Mutating a minibinder against Paenibacillus lipoate-protein ligase A

The target is lipoate-protein ligase A from Paenibacillus, or possibly one domain of it.

Target sequence: MHFHRDFERMYDLIRQALRHSGVQIDKGEIAGAFCPGDYDLSIDGRKFCGIAQRRQSHAFVVQAFVITEGSGASRAELVREFYARAALGARTEDYPQVQSSSTASLQELTGMAPHAASLFAEGVKEVVRRGQSEQGLADAASRLVLPTVAEVQHMASVLQQRYNPAVSPN

Starting binder: MRRFLIVLGIDPNDPDVVHIFMVFPDDDDDDEWDEESRRDAEELLGEELADLDDDADLEILYFDES

This is the structural model for those sequences.
């Protein structure tokens, strides 16, 4: 129902997480190049992120695959596998539209410091935490009904326990 | 506006690749979480979380569709 807005949310999250790098992040409308709803994110014409979605009857997931460090070109197989897996729930697309030579890491594109995966992940968490401030929660509660933090945490712990049985139950 | 779950993980085959998942309920009118939405979200994330090997980070992000 809100497909384009849901991809825009992922784009906005990543853009905000990289706001201090001083780069302009472009989103490509690659409709018809891959699965329906796929977006690529790029800097200076080189993509560092693929975005796709998968659906069930009552839920869907928007997934971003972000190359943070190292050679983006050497990760062509991982990029190709990402789109192949994302396409399982969508229409079949031509595989030649994945161009590994135009792929780069955030480190290559922004000069991000070593340990870019941790730095990027912390940037994402900071954006989310800022949106969850007491003021942000109050603003959301005045306009829309939101699931409680406990409800969301319960779902996350159930999923995590299901797939990490060695971890003690929460 | 609807609430959604954000999950972060590191690719198990490449520690320099980060995955971000935004999980949304997909009911007809209200887009609210219920038992069926939770069950379907578990199935959608099941294969991805099994591949990540990291503890999922849970964050709530609100948004306004003004």
């Amino acid at each position: 129902m809100h497909f384009h807005r849901d991809f825009e949310r992922m784009y906005d999250l990543i853009r905000q997480a990289l706001r201090h790098s001083g780069v302009q992040i472009d989103k490509g409308e690659i409709a018809g190049a891959f699965c329906p709803g796929d977006y690529d994110l790029s800097i200076d014409g080189r993509k560092f992120c693929g975005i796709a979605q998968r659906r069930q009857s009552h839920a869907f997931v928007v997934q971003a695959f972000v190359i943070t460090e190292g050679s983006g070109a050497s990760r062509a197989e991982l990029v190709r596998e990402f789109y192949a897996r994302a396409a399982l729930g969508a229409r079949t697309e031509d595989y030649p539209q994945v161009q590994s030579s135009s792929t780069a890491s955030l480190q290559e594109l922004t000069g991000m410091a070593p340990h870019a995966a941790s730095l990027f992940a912390e940037g994402v968490k900071e954006v989310v935490r800022r949106g969850q401030s007491e003021q942000g929660l109050a603003d959301a509660a005045s306009r829309l009904v939101l699931p409680t933090v406990a409800e969301v945490q319960h779902m996350a712990s159930v999923l995590q326990q299901r797939y990490n049985p060695a971890v003690s139950p929460n | 506006m609807r609430r959604f779950l954000i999950v972060l993980g590191i690719d198990p085959n490449d520690p320099d690749v980060v995955h971000i998942f935004m999980v949304f309920p997909d009911d007809d009118d209200d887009d609210e979480w219920d038992e069926e939405s939770r069950r379907d979200a578990e199935e959608l994330l099941g294969e991805e979380l099994a591949d990540l090997d990291d503890d999922a980070d849970l964050e709530i992000l609100y948004f306004d569709e003004s």

All structures here, and all judgments that binding rises, falls or holds, are computed rather than measured.

1. Problem: How would binding shift if the starting binder took on L5A+R38V+E65D? Solution: It would probably not shift. On the binder's third strand, D65 trades a salt bridge with target R9 for one with R5, but sits near the like-charged target D6. Binder A5 rests against target M155 while binder V38 lets go of it. These exchanges may cancel, and the starting binder remains the current lead.

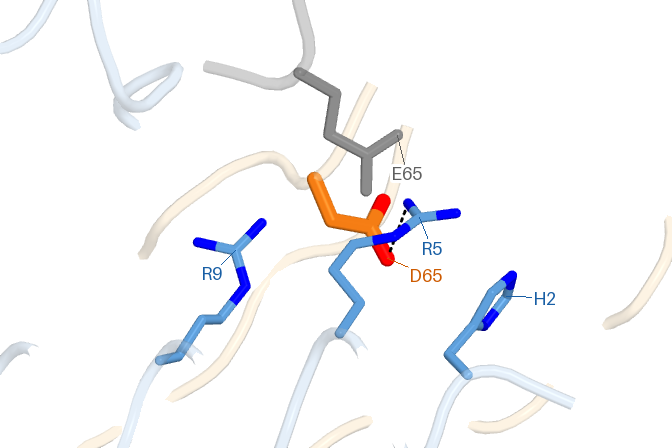
E65D near target H2, R5 and R9, with the old side chain gray, the new one orange and target residues blue. Throughout, dashed lines are the polar contacts of just the one model drawn; the text counts only contacts that most of the models share.

2. Problem: Could you tell me how binding shifts, if at all, with E43A+A50V+E59D? Solution: No shift is predicted, so the variant is dropped. The shorter third-strand acid pairs with target K125 instead of R129. In the binder's helix, V50 reaches target A156 and Q160, while A43 gives up only glancing contacts.

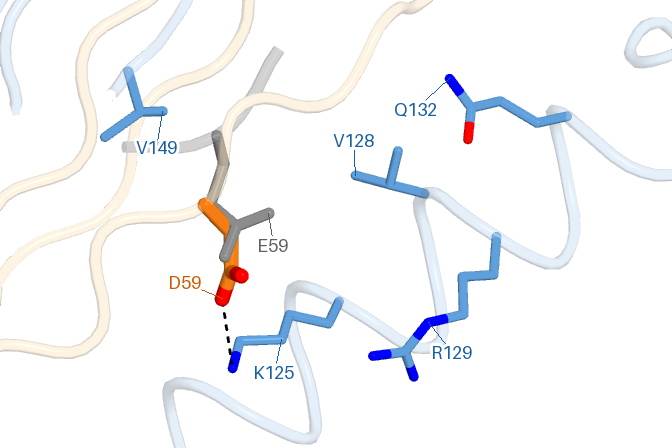
E59D with target K125, V128, R129, Q132 and V149.

3. Problem: Can you tell me whether D26N+D55E improves or worsens binding? Solution: Neither; it looks neutral in the model and is set aside. Binder loop residue 26 replaces its salt bridge to target R55 with a hydrogen bond, and adds others to the backbone of target Q56 and S57, perhaps compensating for the lost charge. Binder position 55 has no lasting contact either way.

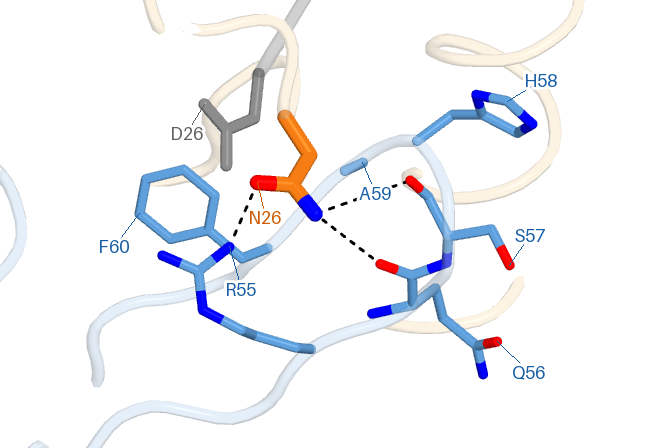
D26N beside the target stretch from R55 to F60.

4. Problem: The claim is that D16K+D26S+E48H binds better than the current lead. Agree or disagree? Solution: Disagree; it is predicted to be about equal, and the lead stands. Reversing the charge at binder loop position 16 turns repulsion from target E69 into a salt bridge, but forfeits the one with R75. Binder S26 largely lets go, and H48 exchanges salt bridges to target R54 and R85 for a hydrogen bond to Q63. Binder D27 and E47 pick up target R55 and R54, possibly cushioning the losses.

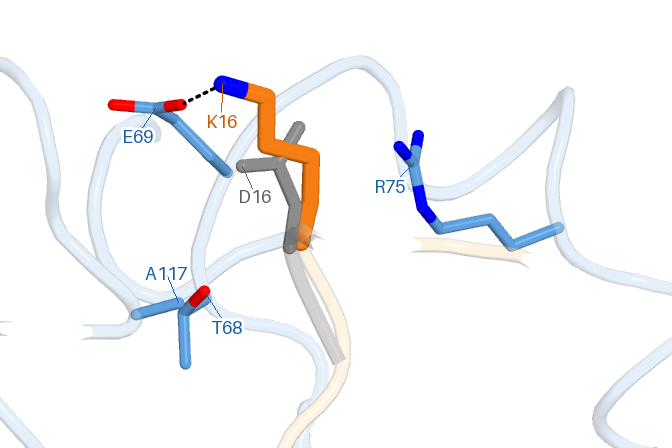
D16K with target T68, E69, R75 and A117.

5. Problem: How would binding respond to E36H+D40L? Solution: It would probably stay level, so neither helix mutation is kept. Binder H36 still touches target H58 but loses its hydrogen bond. Leucine cannot reproduce binder D40's hydrogen bonds to the backbone of target S57 and H58, and the binder shifts position. The contacts do not explain why this costs so little.

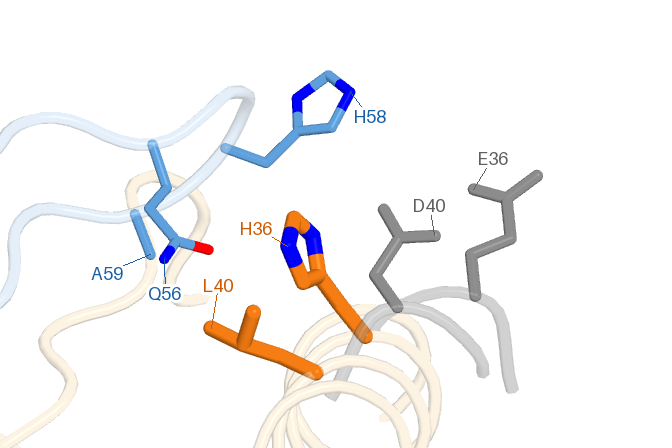
D40L and E36H near target Q56, H58 and A59.

6. Problem: Would it be possible to say how binding shifts with R38D+E43H+F63L? Solution: In the prediction it holds steady, and the lead is unchanged. Binder H43 hydrogen-bonds to target Q56, and third-strand L63 finds a hydrophobic partner in target V128. Against that, binder D38 only grazes target M155, and binder E36 loses its hydrogen bond to target H58.

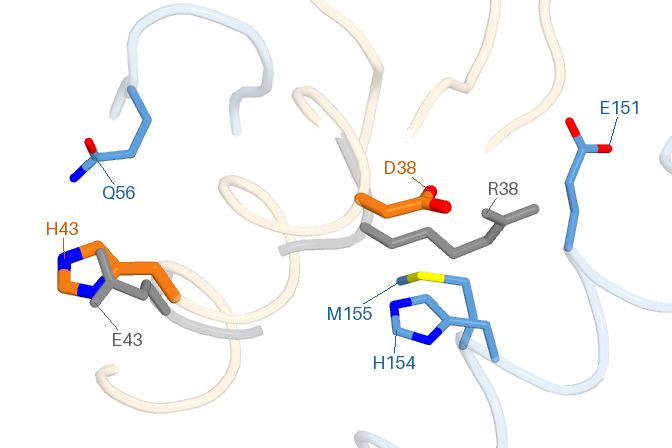
R38D and E43H with target Q56, E151, H154 and M155.

7. Problem: Does D28G+E42M+L58E improve or worsen binding? Solution: Neither, by the computation, so it is not retained. Binder helix position 42 abandons a salt bridge with target R162 and lies against target P147 and E151, perhaps an even trade. Both loop mutations involve marginal contacts at most.

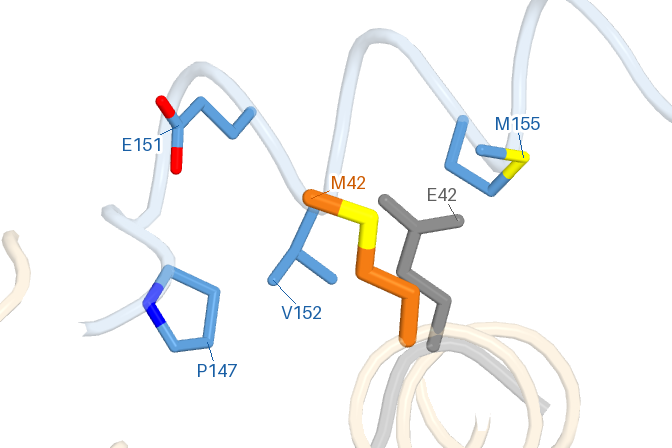
E42M with target P147, E151, V152 and M155.

8. Problem: Someone claims that A50K+Y62L+F63V is a better binder than the current lead. Do you agree? Solution: Agree; it is predicted to bind better and becomes the current lead. Two third-strand aromatics without stable contacts give way to smaller side chains. Binder L62 makes a backbone hydrogen bond to target Q132, and binder V63 brushes target V128 and Q132. Binder K50, like the alanine, only skims target Y163. Less bulk may let the strand settle closer, though no mutation can be credited alone.

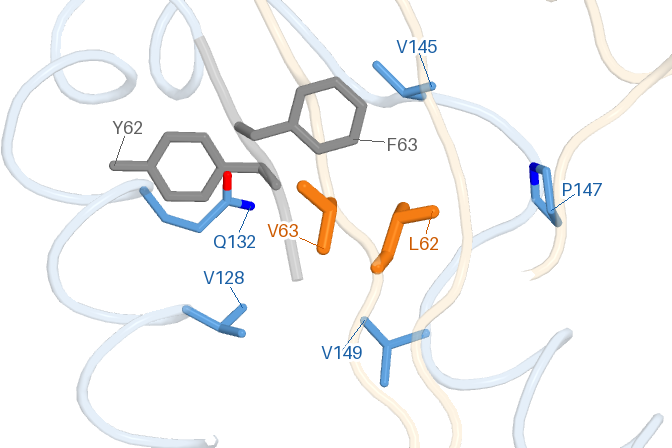
Y62L and F63V with target V128, Q132, V145, P147 and V149.

9. Problem: What would happen to binding with R38K+D64E? Solution: Probably nothing, and the lead stays. Binder K38 touches target V145 but lacks the salt bridge to E151 that arginine makes in this lead. Third-strand E64 loses a backbone hydrogen bond to target Q132 and approaches the like-charged D139. A salt bridge between binder D26 and target R55 may offset this.

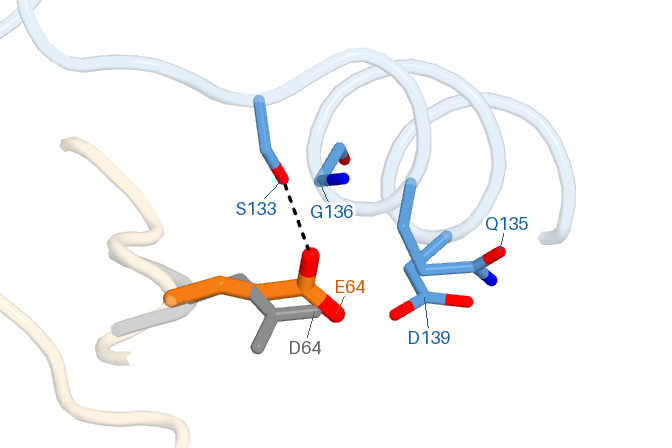
D64E with target S133, Q135, G136 and D139.

10. Problem: Could you say how binding moves, if at all, with M22L+E48F? Solution: It is not expected to move, and the variant is discarded. On the binder's second strand, L22 keeps the backbone pairing with target V62 but no longer reaches L13. Binder F48 cannot make glutamate's polar links to target R54 and Q63. The binder repositions and its H19 hydrogen-bonds to target Q63, which may compensate.

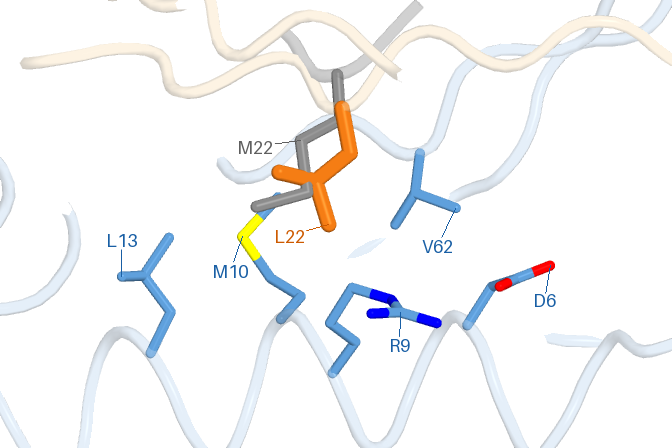
M22L with target D6, R9, M10, L13 and V62.

11. Problem: Can you tell whether H19V+A56L helps or hurts binding? Solution: Neither; the prediction is neutral and the lead holds. Valine, well suited to a strand, leans on target F65 just as the histidine does. Binder loop position 56 loses only a faint contact with target Q160.

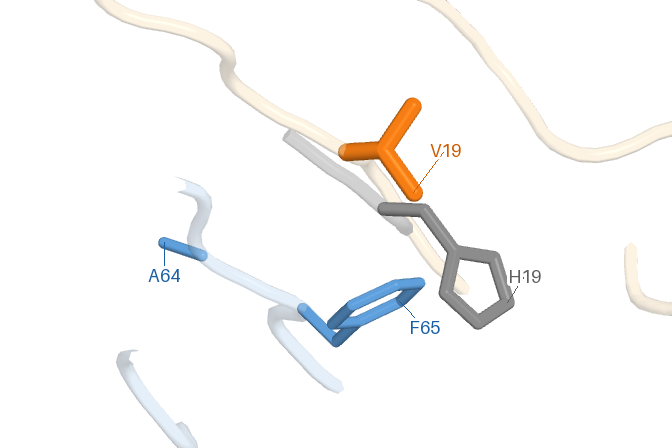
H19V beside target A64 and F65.

12. Problem: The claim is that D40N+L61I outbinds the current lead. Agree or disagree? Solution: Disagree; it is predicted to bind worse and is rejected. Binder N40 loses aspartate's hydrogen bonds to the backbone of target S57 and H58. Third-strand I61 keeps target K125 but loses V128. Since D40L gives up the same hydrogen bonds in a neutral variant, the third-strand change may share the blame.

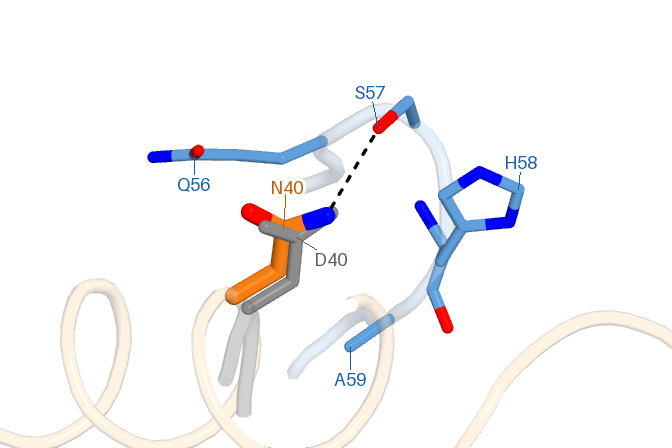
D40N with target Q56, S57, H58 and A59.

13. Problem: How would binding shift if the binder took on F4K+E42K? Solution: It would likely weaken, so the lead stays. First-strand F4 lies against target R9, whereas lysine, sharing arginine's positive charge, hardly reaches it. The nearby salt bridge from binder R2 to target D6 also disappears. Binder K42 leaves target M155 for a salt bridge with E151, apparently too little to compensate, though the two effects are not separated.

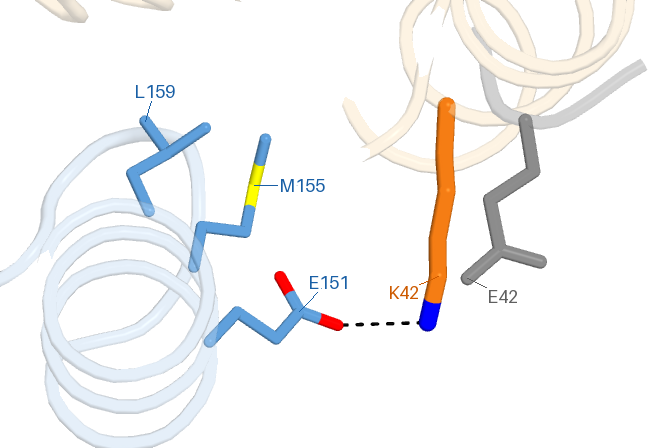
E42K with target E151, M155 and L159.

14. Problem: Would you tell me how binding shifts, if at all, with D27N+E42L? Solution: It is predicted to shift upward, making this the current lead. Binder L42 moves from target M155 to nestle against P147, E151 and V152. Loop residue N27 loses its salt bridge to target R55, but binder D26 takes it over. Leucine plausibly suits this largely nonpolar patch. Still, methionine reaches part of it in a neutral variant, so shape or the accompanying mutations may matter too.

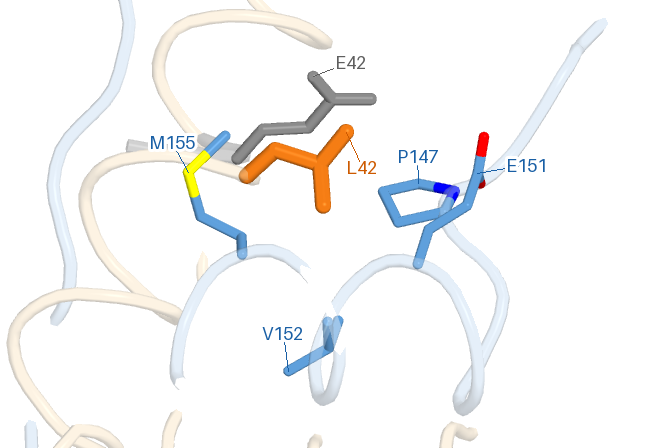
E42L with target P147, E151, V152 and M155.

15. Problem: Does I20V+R38K strengthen or weaken binding? Solution: Neither; it is modelled as neutral and left behind. The shorter second-strand V20 loses target I14 and F120 but keeps M10 and the backbone pairing with A64. Binder K38 preserves the salt bridge to target E151 and adds contact with L146, perhaps balancing the loss.

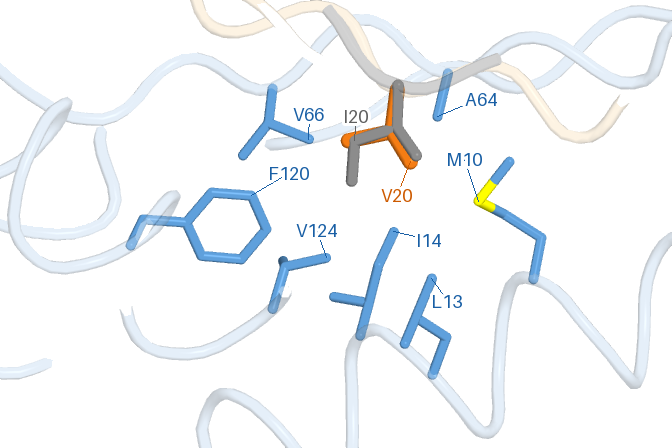
I20V with target M10, L13, I14, A64, V66, F120 and V124.

16. Problem: Suppose M22Q+D26R+S37R is claimed to beat the current lead. Agree or disagree? Solution: Disagree; predicted binding is worse, and the variant is dropped. Binder Q22 loses target L13, and binder R26 puts a positive charge beside target R55 in place of a salt bridge. In the binder's helix, R37 touches target H58 as the serine does. Repulsion is a tempting explanation, but this variant alone cannot establish it.

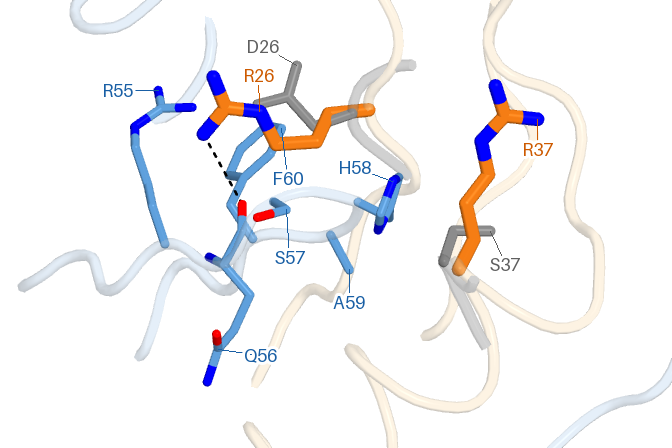
D26R and S37R beside the target stretch from R55 to F60.

17. Problem: How would binding change with M22Q+D26R+R38K? Solution: It would probably not change, and the lead remains. Binder Q22 and R26 behave as before, while K38 keeps the salt bridge to target E151. The repulsion from target R55 therefore seems tolerable. Suspicion for the previous decline falls on S37R, although its contacts offer no reason and R38K could be compensating here.

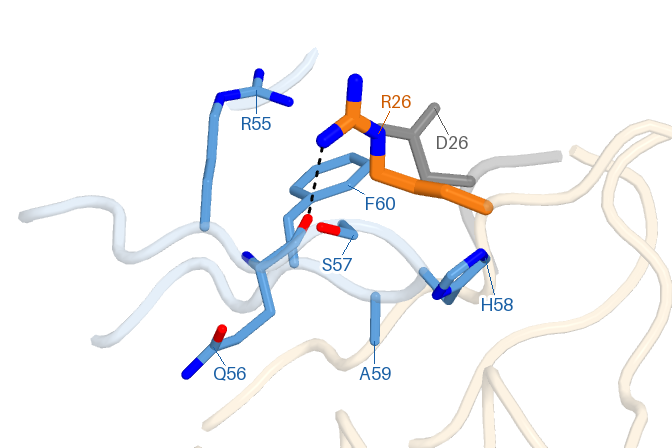
D26R beside the target stretch from R55 to F60.

18. Problem: Could you tell me whether binding shifts with M22Q+E48A? Solution: No shift is expected, so it is not adopted. Binder Q22 retains target R9, M10 and the backbone pairing with V62. Binder A48 is too short for glutamate's links to target R54 and Q63, which appear dispensable, as the histidine and phenylalanine variants also suggest.

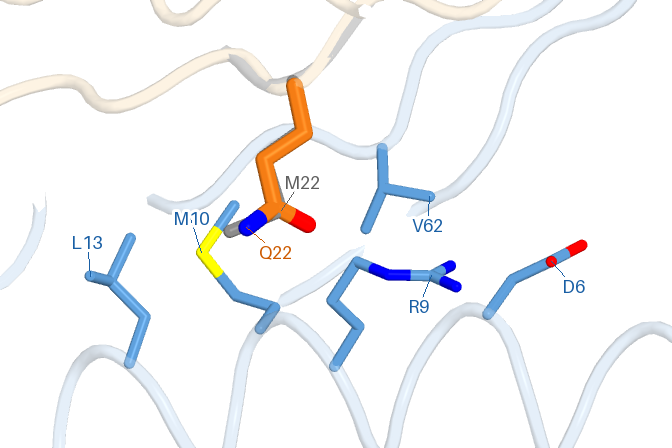
M22Q with target D6, R9, M10, L13 and V62.

The best design carries D27N+E42L+A50K+Y62L+F63V. It is predicted to bind far better than the start, with a confidently modelled interface.

Final sequence: MRRFLIVLGIDPNDPDVVHIFMVFPDNDDDDEWDEESRRDALELLGEELKDLDDDADLEILLVDES

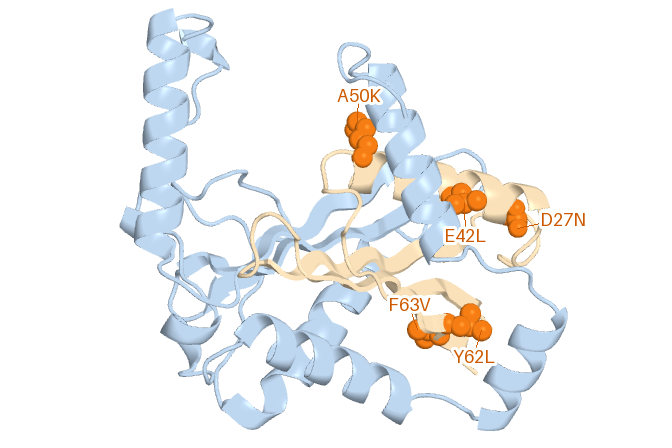
The final complex, with the target pale blue, the binder pale orange and the changed side chains as orange spheres.

The predictions favor a binder whose second strand pairs with the target backbone through V18, I20, M22 and F24, meeting target V66, A64, V62 and F60, respectively. These side chains are hydrophobic in the final design, though valine at binder 20 and glutamine at 22 appear tolerable. In the binder's helix, L44 covers target R54 to V61, and the predictions favor leucine at 42 against target P147 and V152. They also favor aliphatic over aromatic residues at binder 62 and 63, with L62 ending up against target L137 and L146, and binder K50 lying along target A156 to Y163. Each of these preferences comes from mutations made together.

Binder F4 against target R9, D40 at the target's S57 and H58 loop, and L61 against target V128 seem worth keeping. Salt bridges at binder 16, 26, 48, 59 and 65 look negotiable, and adding or rearranging them brings no predicted gain by itself. The combinations to avoid are F4K+E42K, D40N+L61I and M22Q+D26R+S37R, with S37R the likeliest liability in the last.